Mutating a minibinder against a cyclic nucleotide-binding protein

The target is a cyclic nucleotide-binding domain-containing protein from Nitrospinaceae.

Target sequence: MSSKTIKYRNGQVILKEGEETHEAYIIMTGNVIISNNGVTIASLGENEIFGELSWLQHTPRSATVTAQGDDVSLRVINSEDAERFMKHNPKALIPLLKLVAARLQSTLKKVGYNPINT

Starting binder sequence: QPLSFFEFEKYGKSRKGVVKALEREVESAYRRVKRFAEEGASEEEVEELLRALGRLQAFRQYLLAQQ

The predicted pose of the binder on its target:
Amino acid sequence: MSSKTIKYRNGQVILKEGEETHEAYIIMTGNVIISNNGVTIASLGENEIFGELSWLQHTPRSATVTAQGDDVSLRVINSEDAERFMKHNPKALIPLLKLVAARLQSTLKKVGYNPINT
Amino acid sequence: QPLSFFEFEKYGKSRKGVVKALEREVESAYRRVKRFAEEGASEEEVEELLRALGRLQAFRQYLLAQQ
Repeated sequence: MSSKTIKYRNGQVILKEGEETHEAYIIMTGNVIISNNGVTIASLGENEIFGELSWLQHTPRSATVTAQGDDVSLRVINSEDAERFMKHNPKALIPLLKLVAARLQSTLKKVGYNPINT
Repeated sequence: QPLSFFEFEKYGKSRKGVVKALEREVESAYRRVKRFAEEGASEEEVEELLRALGRLQAFRQYLLAQQ
């Protein structure tokens, strides 16, 4: 059972898109910013999870995650613990769904699927 | 061959049809998560939702590769 906690300072990169890493993280304190190709997609706060999609998909990291503020601390969890956590805590799926929806919406806009009058 | 890529081809070849299908899947997922939060969920229900989110993510990667 991993209990490793890592602290980050404002602007530090936690996950970089394209990396072949698969750890998931729970935010213990502070906030992180999710971005793709320099475009901010979402912000996550305390008790939210990120990084779980790359182990679910067996794909490289699909977004960059950056610490927002100097009070960010994260708990590193393995893929089995992350899946078990979500199975026993379905409310944790809310921020995950928001992330997936936000990234999809951003991509659809980028490739020209959105109306011009927004 | 990514499963999500070929599955989305069945919504036709129009960009509007694909967007509509994706919006329906996102909306369906949102309703399920709200129900899970209020009423709970089985492990199988959570697994199915996670697979659905994975398919949406895979399709997003497909869209990015088309540029």

All structures and mutation effects described here come from computation, and none has been measured experimentally.

Q: The reference is the best design so far, initially the starting binder. How does a variant with p.Val26Ile in helix 2 and p.Leu53Ile in helix 3 compare?

A: It is predicted to bind much more weakly. In the reference, binder Val26 grazes target Ala101 and Leu104, while binder Leu53 rests on target Leu96 and Leu97. Both mutations keep a hydrophobic side chain, but the variant cannot be placed reliably on the target, leaving the cause unclear.

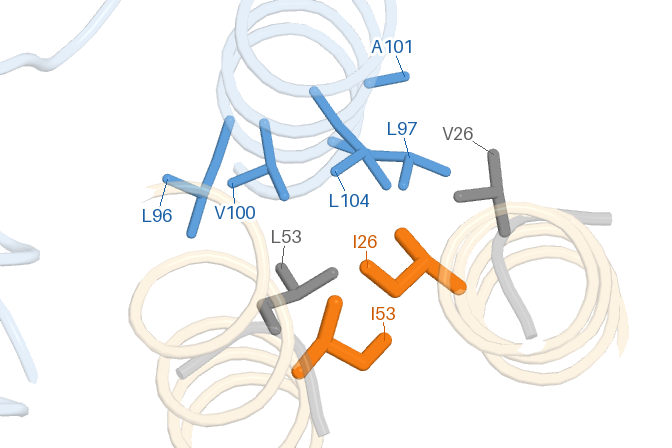
The p.Leu53Ile and p.Val26Ile variant is laid onto the reference pose near target Leu96, Leu97 and Ala101, with old side chains gray, new ones orange and target residues blue. Dashes in these pictures mark polar contacts in a single prediction; only those that persist from model to model count as bonds in the text.

Q: What happens with p.Val26Thr and, in helix 3, p.Leu64Ala?

A: Predicted binding is much weaker, and the binder's placement is uncertain. Threonine brings a hydroxyl near nonpolar target Ala101 and Leu104, and alanine shortens a side chain that lay against target Thr107. Either could be costly.

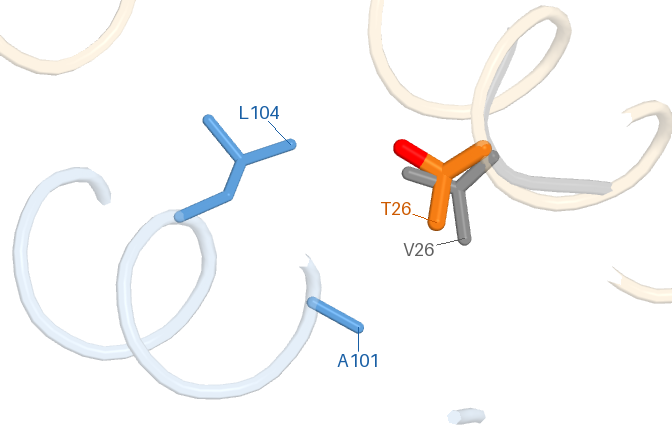
Mutation p.Val26Thr appears with target Ala101 and Leu104.

Q: How do two serines in helix 3, p.Ala58Ser and p.Arg60Ser, fare?

A: This variant is predicted to bind more weakly. Binder Ala58 only brushes target Gln57, whereas binder Arg60 hydrogen-bonds to target Thr107 and the Arg103 backbone, despite the neighbouring positive charges. Serine may be too short to replace those bonds, but there is no dependable structure to confirm this.

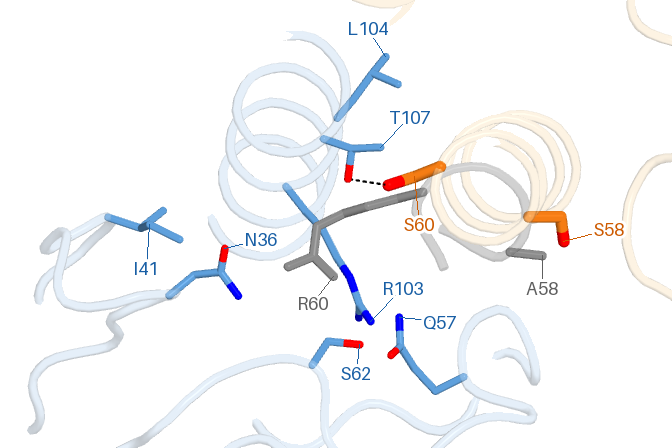
Mutations p.Arg60Ser and p.Ala58Ser appear with target Gln57, Arg103 and Thr107.

Q: What about p.Glu43Tyr and p.Leu50Met, earlier in that helix?

A: Weaker binding is predicted. Binder Glu43 lies against target Lys87, and binder Leu50 nestles among target Leu56, Met86 and Leu93. Losing a complementary charge or reshaping the hydrophobic fit could matter, though the new contacts cannot be modelled with confidence.

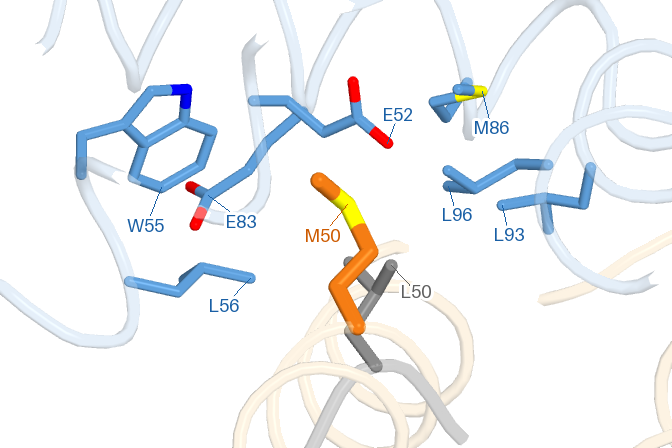
Mutation p.Leu50Met is shown among target Leu56, Met86 and Leu93.

Q: What follows from p.Leu49Ile and p.Leu53Gln, both in helix 3?

A: The variant is expected to bind much more weakly, with no trustworthy bound arrangement. The original leucines cover target Leu93, Leu96 and Leu97. A polar amide probably suits this oily patch poorly, although its effect is not separated from the isoleucine's.

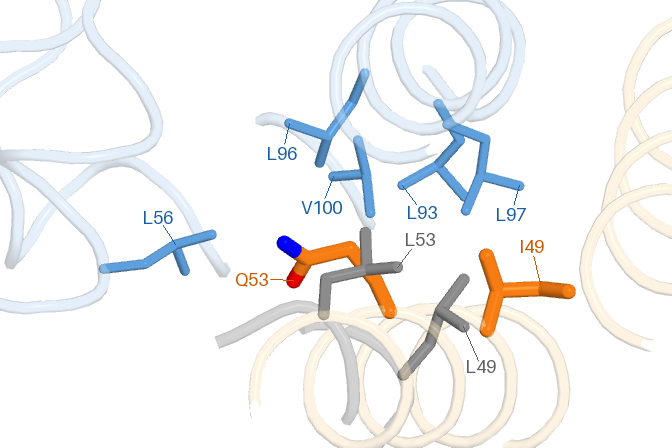
Mutations p.Leu53Gln and p.Leu49Ile appear with target Leu93, Leu96 and Leu97.

Q: How does the binder respond to p.Lys16Glu in helix 2 and p.Gln57Ser in helix 3?

A: It is predicted to bind more tightly, and both mutations enter the reference. Binder position 57 exchanges a hydrogen bond to target Arg103 for packing against target Gln57, and binder Leu50 gains contact with target Glu83. The smaller serine may let the helix settle better. Binder position 16 has no stable target contact before or after, but its charge reversal could contribute.

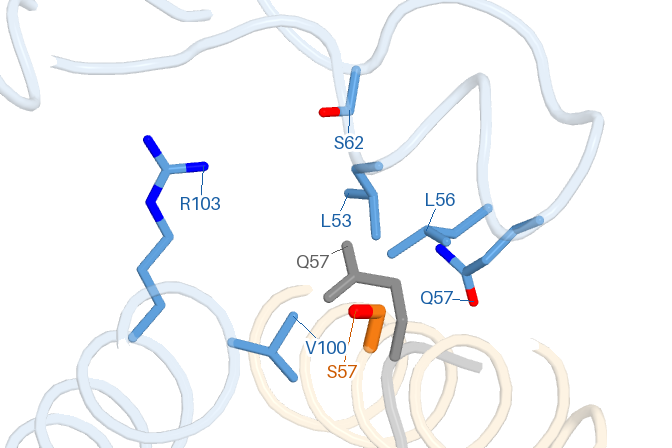
Mutation p.Gln57Ser is shown with target Leu53, Gln57 and Arg103.

Q: What do p.Gln61Met and p.Ala65Leu do near the end of helix 3?

A: Binding is predicted to tighten, so this variant becomes the reference. Binder Gln61 only skimmed target Gln57 and Ser62, whereas Met61 sits against target Leu53. Binder Leu65 reaches target Asn36, where alanine had no lasting partner. Binder Leu64 also gains target Ile41, while binder Phe36 loses target Pro90. Together, the new nonpolar side chains seem to extend the packed surface.

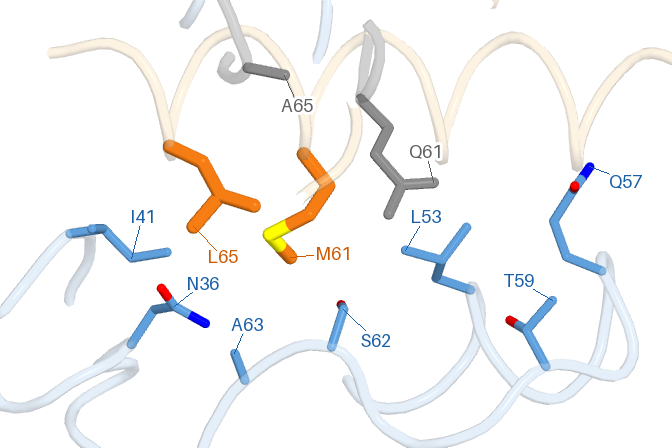
Mutations p.Gln61Met and p.Ala65Leu appear with target Asn36, Ile41 and Leu53.

Q: What happens when p.Leu53Ile returns alongside p.Arg60Asp?

A: The pair is predicted to bind more tightly and is carried into the reference. Binder Arg60 held a positive charge near target Arg103. Asp60 forms a salt bridge there instead, keeps the hydrogen bond to target Thr107 and adds one to the target Leu104 backbone. Binder Ile53 retains target Leu96 and Leu97 and adds target Leu56 and Val100.

Turning repulsion into attraction is a plausible reason, but the packing may also help. Isoleucine at binder position 53 is evidently acceptable here, despite its earlier showing with p.Val26Ile.

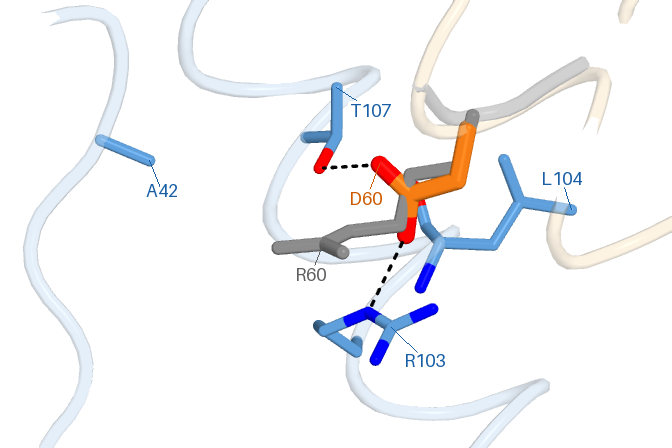
Mutation p.Arg60Asp is shown with target Arg103, Leu104 and Thr107.

Q: How do p.Arg15Tyr and p.Phe36Thr, at opposite ends of helix 2, compare?

A: They give weaker predicted binding. Binder Tyr15 still meets target Tyr113 but lacks arginine's hydrogen bond to the target Gly112 backbone, while binder Thr36 keeps the contact with target Pro90. Binder Leu22 and Val26 lose their packing against target Leu104, Leu108 and Ala101, suggesting that helix 2 sits less snugly.

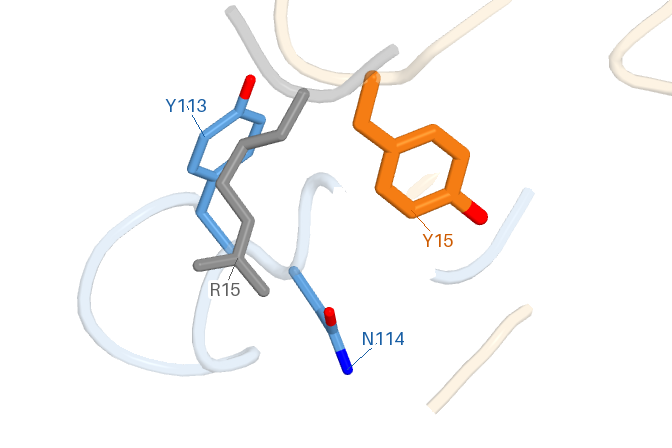
Mutation p.Arg15Tyr appears with target Tyr113 and Asn114, with the old binder laid onto the new pose.

Q: What is the effect of p.Arg15Lys with p.Leu50Arg?

A: This variant is computed to bind much more weakly. Binder Lys15 preserves the bond to target Gly112. Binder Arg50 hydrogen-bonds to the target Leu56 backbone but gives up target Glu83 and Leu93, and nearby binder Val46 and Glu47 stop packing against target Lys87. A long, charged side chain in a largely hydrophobic site is the likelier problem, though it is not tested alone.

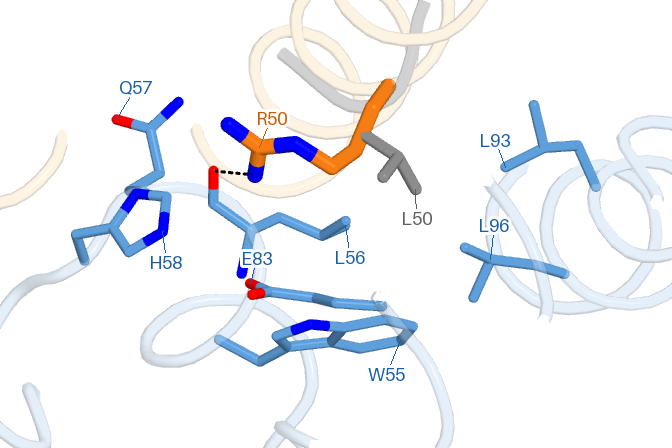
Mutation p.Leu50Arg is shown with target Leu56, Glu83 and Leu93.

Q: What about two loop mutations, p.Lys13Arg and p.Ala41Val?

A: Much weaker binding is predicted. Binder position 13 loses a glancing contact with target Pro115, binder Val41 meets target Pro90 more fully than alanine did, and binder Asp60 loses its bond to the target Leu104 backbone. These modest shifts do not explain so large a drop.

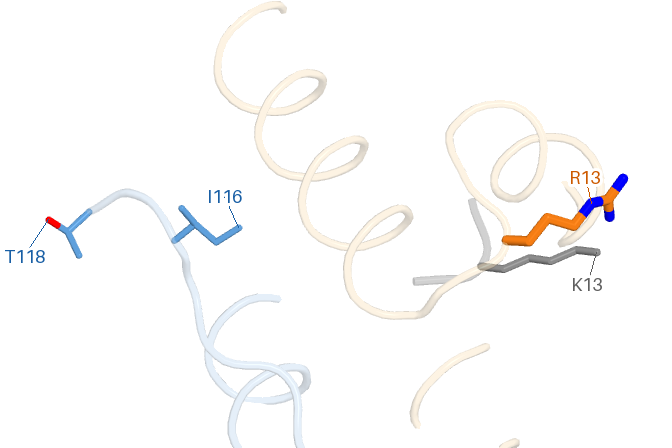
Mutation p.Lys13Arg appears with target Ile116 and Thr118.

Q: What if two alanines grow, through p.Ala37Gln in helix 2 and p.Ala41Leu in the following loop?

A: The binder is expected to hold much more weakly. Its residue 37 moves from target Lys91 to Ile94, and its Leu41 only grazes target Leu93. Helix 2 gains some contacts, but binder Val26, Val33 and Leu50 lose target Ala101, Leu93 and Leu56, respectively. The added bulk may shift the helices.

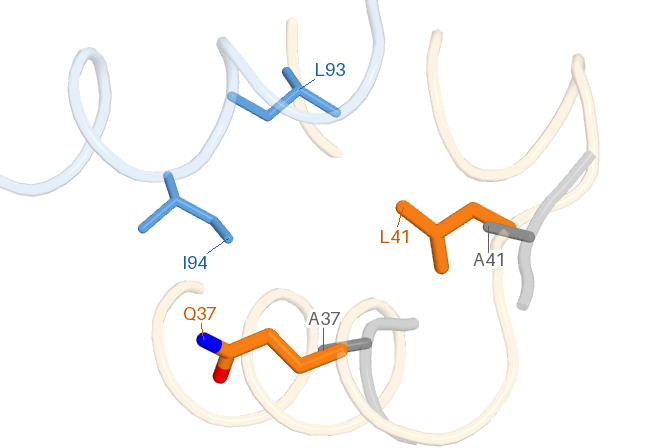
Mutations p.Ala37Gln and p.Ala41Leu appear with target Leu93 and Ile94, with the old binder laid onto the new pose.

Q: How do the charged replacements p.Ser57Glu and p.Tyr62Arg fare in helix 3?

A: They are predicted to weaken binding greatly. Binder Glu57 gains a salt bridge to target Arg103 but forfeits serine's hydrogen bond to target Glu52. Binder Ile53 loses target Leu56, and binder Asp60 loses its bond to target Leu104. Binder position 62 makes no persistent contact in either form. The new salt bridge apparently cannot offset the other changes.

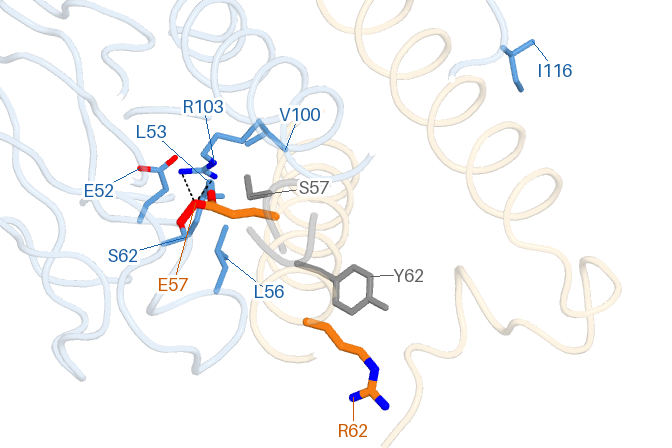
Mutations p.Ser57Glu and p.Tyr62Arg are shown with target Glu52, Val100 and Arg103.

Q: What does p.Ala37Gln do when paired with p.Leu64Ile?

A: The variant is predicted to bind much more weakly. Binder Gln37 stays on target Lys91. Binder Leu64 spanned target Ile41, Ala42 and Thr107, but Ile64 keeps only Ile41, and binder Asp60 loses its salt bridge. Branching nearer the backbone may spoil the fit, although glutamine remains suspect because both variants carrying p.Ala37Gln fare badly.

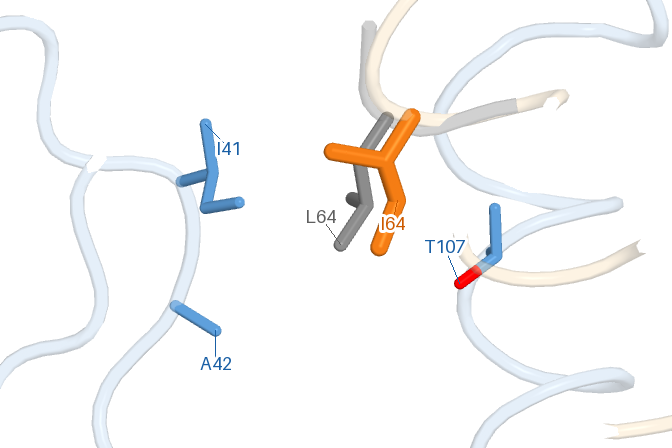
Mutation p.Leu64Ile appears with target Ile41, Ala42 and Thr107.

Q: What results from p.Phe36Leu and p.Ser57Met?

A: Modelled binding is much weaker. Binder Leu36 scarcely reaches target Pro90. Binder Met57 touches target Glu52 and Val100 without serine's hydrogen bond, and binder Asp60 loses its salt bridge. As with glutamate at 57, binder Ile53 loses target Leu56 and Asp60 loses its bond to target Leu104, hinting that a long side chain here disturbs its neighbours.

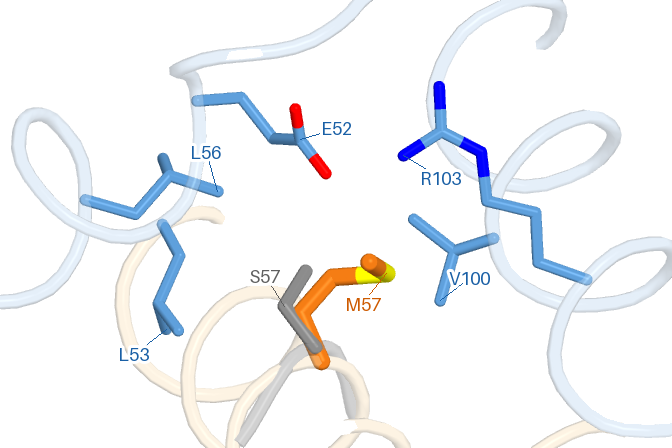
Mutation p.Ser57Met is shown with target Glu52, Val100 and Arg103.

Q: How does p.Phe36Tyr fare with the reversion p.Met61Gln?

A: The combination is predicted to bind more weakly. Binder Tyr36 only brushes target Pro90 and Leu93. Binder Gln61 stays against target Leu53 and adds hydrogen bonds to target Ser62, while binder Asp60 loses its bond to target Leu104 and its packing against target Thr107. The new bonds may not repay the cost of stripping water from an amide.

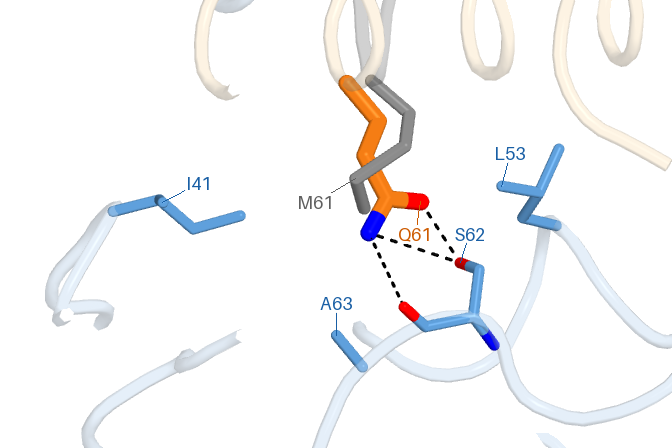
Mutation p.Met61Gln appears with target Leu53 and Ser62.

Q: What happens when p.Phe36Tyr accompanies p.Asp60Glu?

A: Predicted binding is essentially unchanged, and the reference stays. Binder Tyr36 again makes only light contact. Binder Glu60 preserves the salt bridge to target Arg103 and the hydrogen bond to target Thr107, though binder Leu63 loses Thr107. Either acid seems to serve. Unless the two effects cancel, tyrosine is tolerated, pointing tentatively to p.Met61Gln in the previous variant.

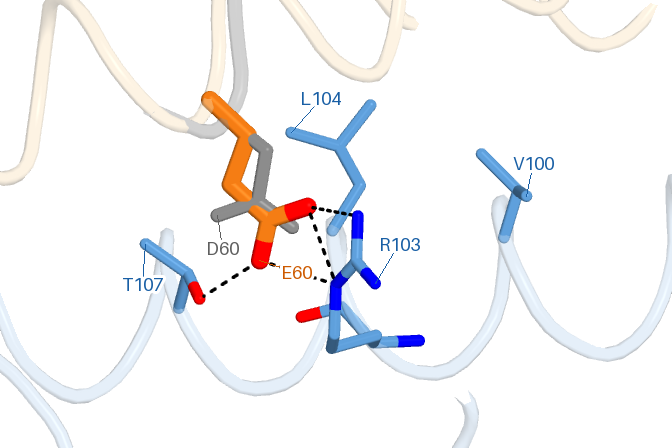
Mutation p.Asp60Glu is shown with target Arg103, Leu104 and Thr107.

The best design overall carries p.Lys16Glu, p.Leu53Ile, p.Gln57Ser, p.Arg60Asp, p.Gln61Met and p.Ala65Leu. It is predicted to bind much more tightly than the starting binder, with a confidently modelled interface.

Final binder sequence: QPLSFFEFEKYGKSREGVVKALEREVESAYRRVKRFAEEGASEEEVEELLRAIGRLSAFDMYLLLQQ

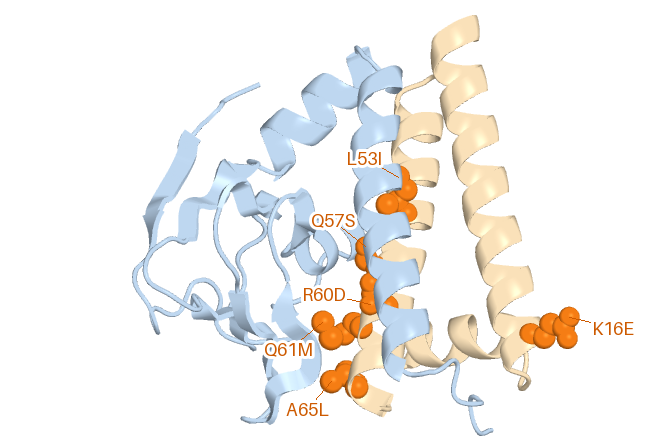
The whole final complex shows the target in pale blue and the binder in pale orange, with side chains that differ from the start as orange spheres.

For this target, the predictions favor a hydrophobic face with carefully placed polar partners, although every preference is inferred from paired mutations. Binder Leu50 and Ile53 cover target Leu56, Leu93, Leu96, Leu97 and Val100, supported by binder Leu22, Val26 and Val33 in helix 2. Nonpolar binder Met61, Leu64 and Leu65 extend that face toward target Leu53, Ile41 and Asn36.

Among polar contacts, they favor an acid at binder position 60 facing target Arg103 and Thr107, a small serine at 57 beside target Glu52, and a hydrogen-bond donor at 15 that reaches the target Gly112 backbone. They disfavor variants with polar or charged side chains at binder positions 26, 50 or 53, or with extra bulk at 37, 41 or 57, especially where a new contact comes at the expense of the network around position 60.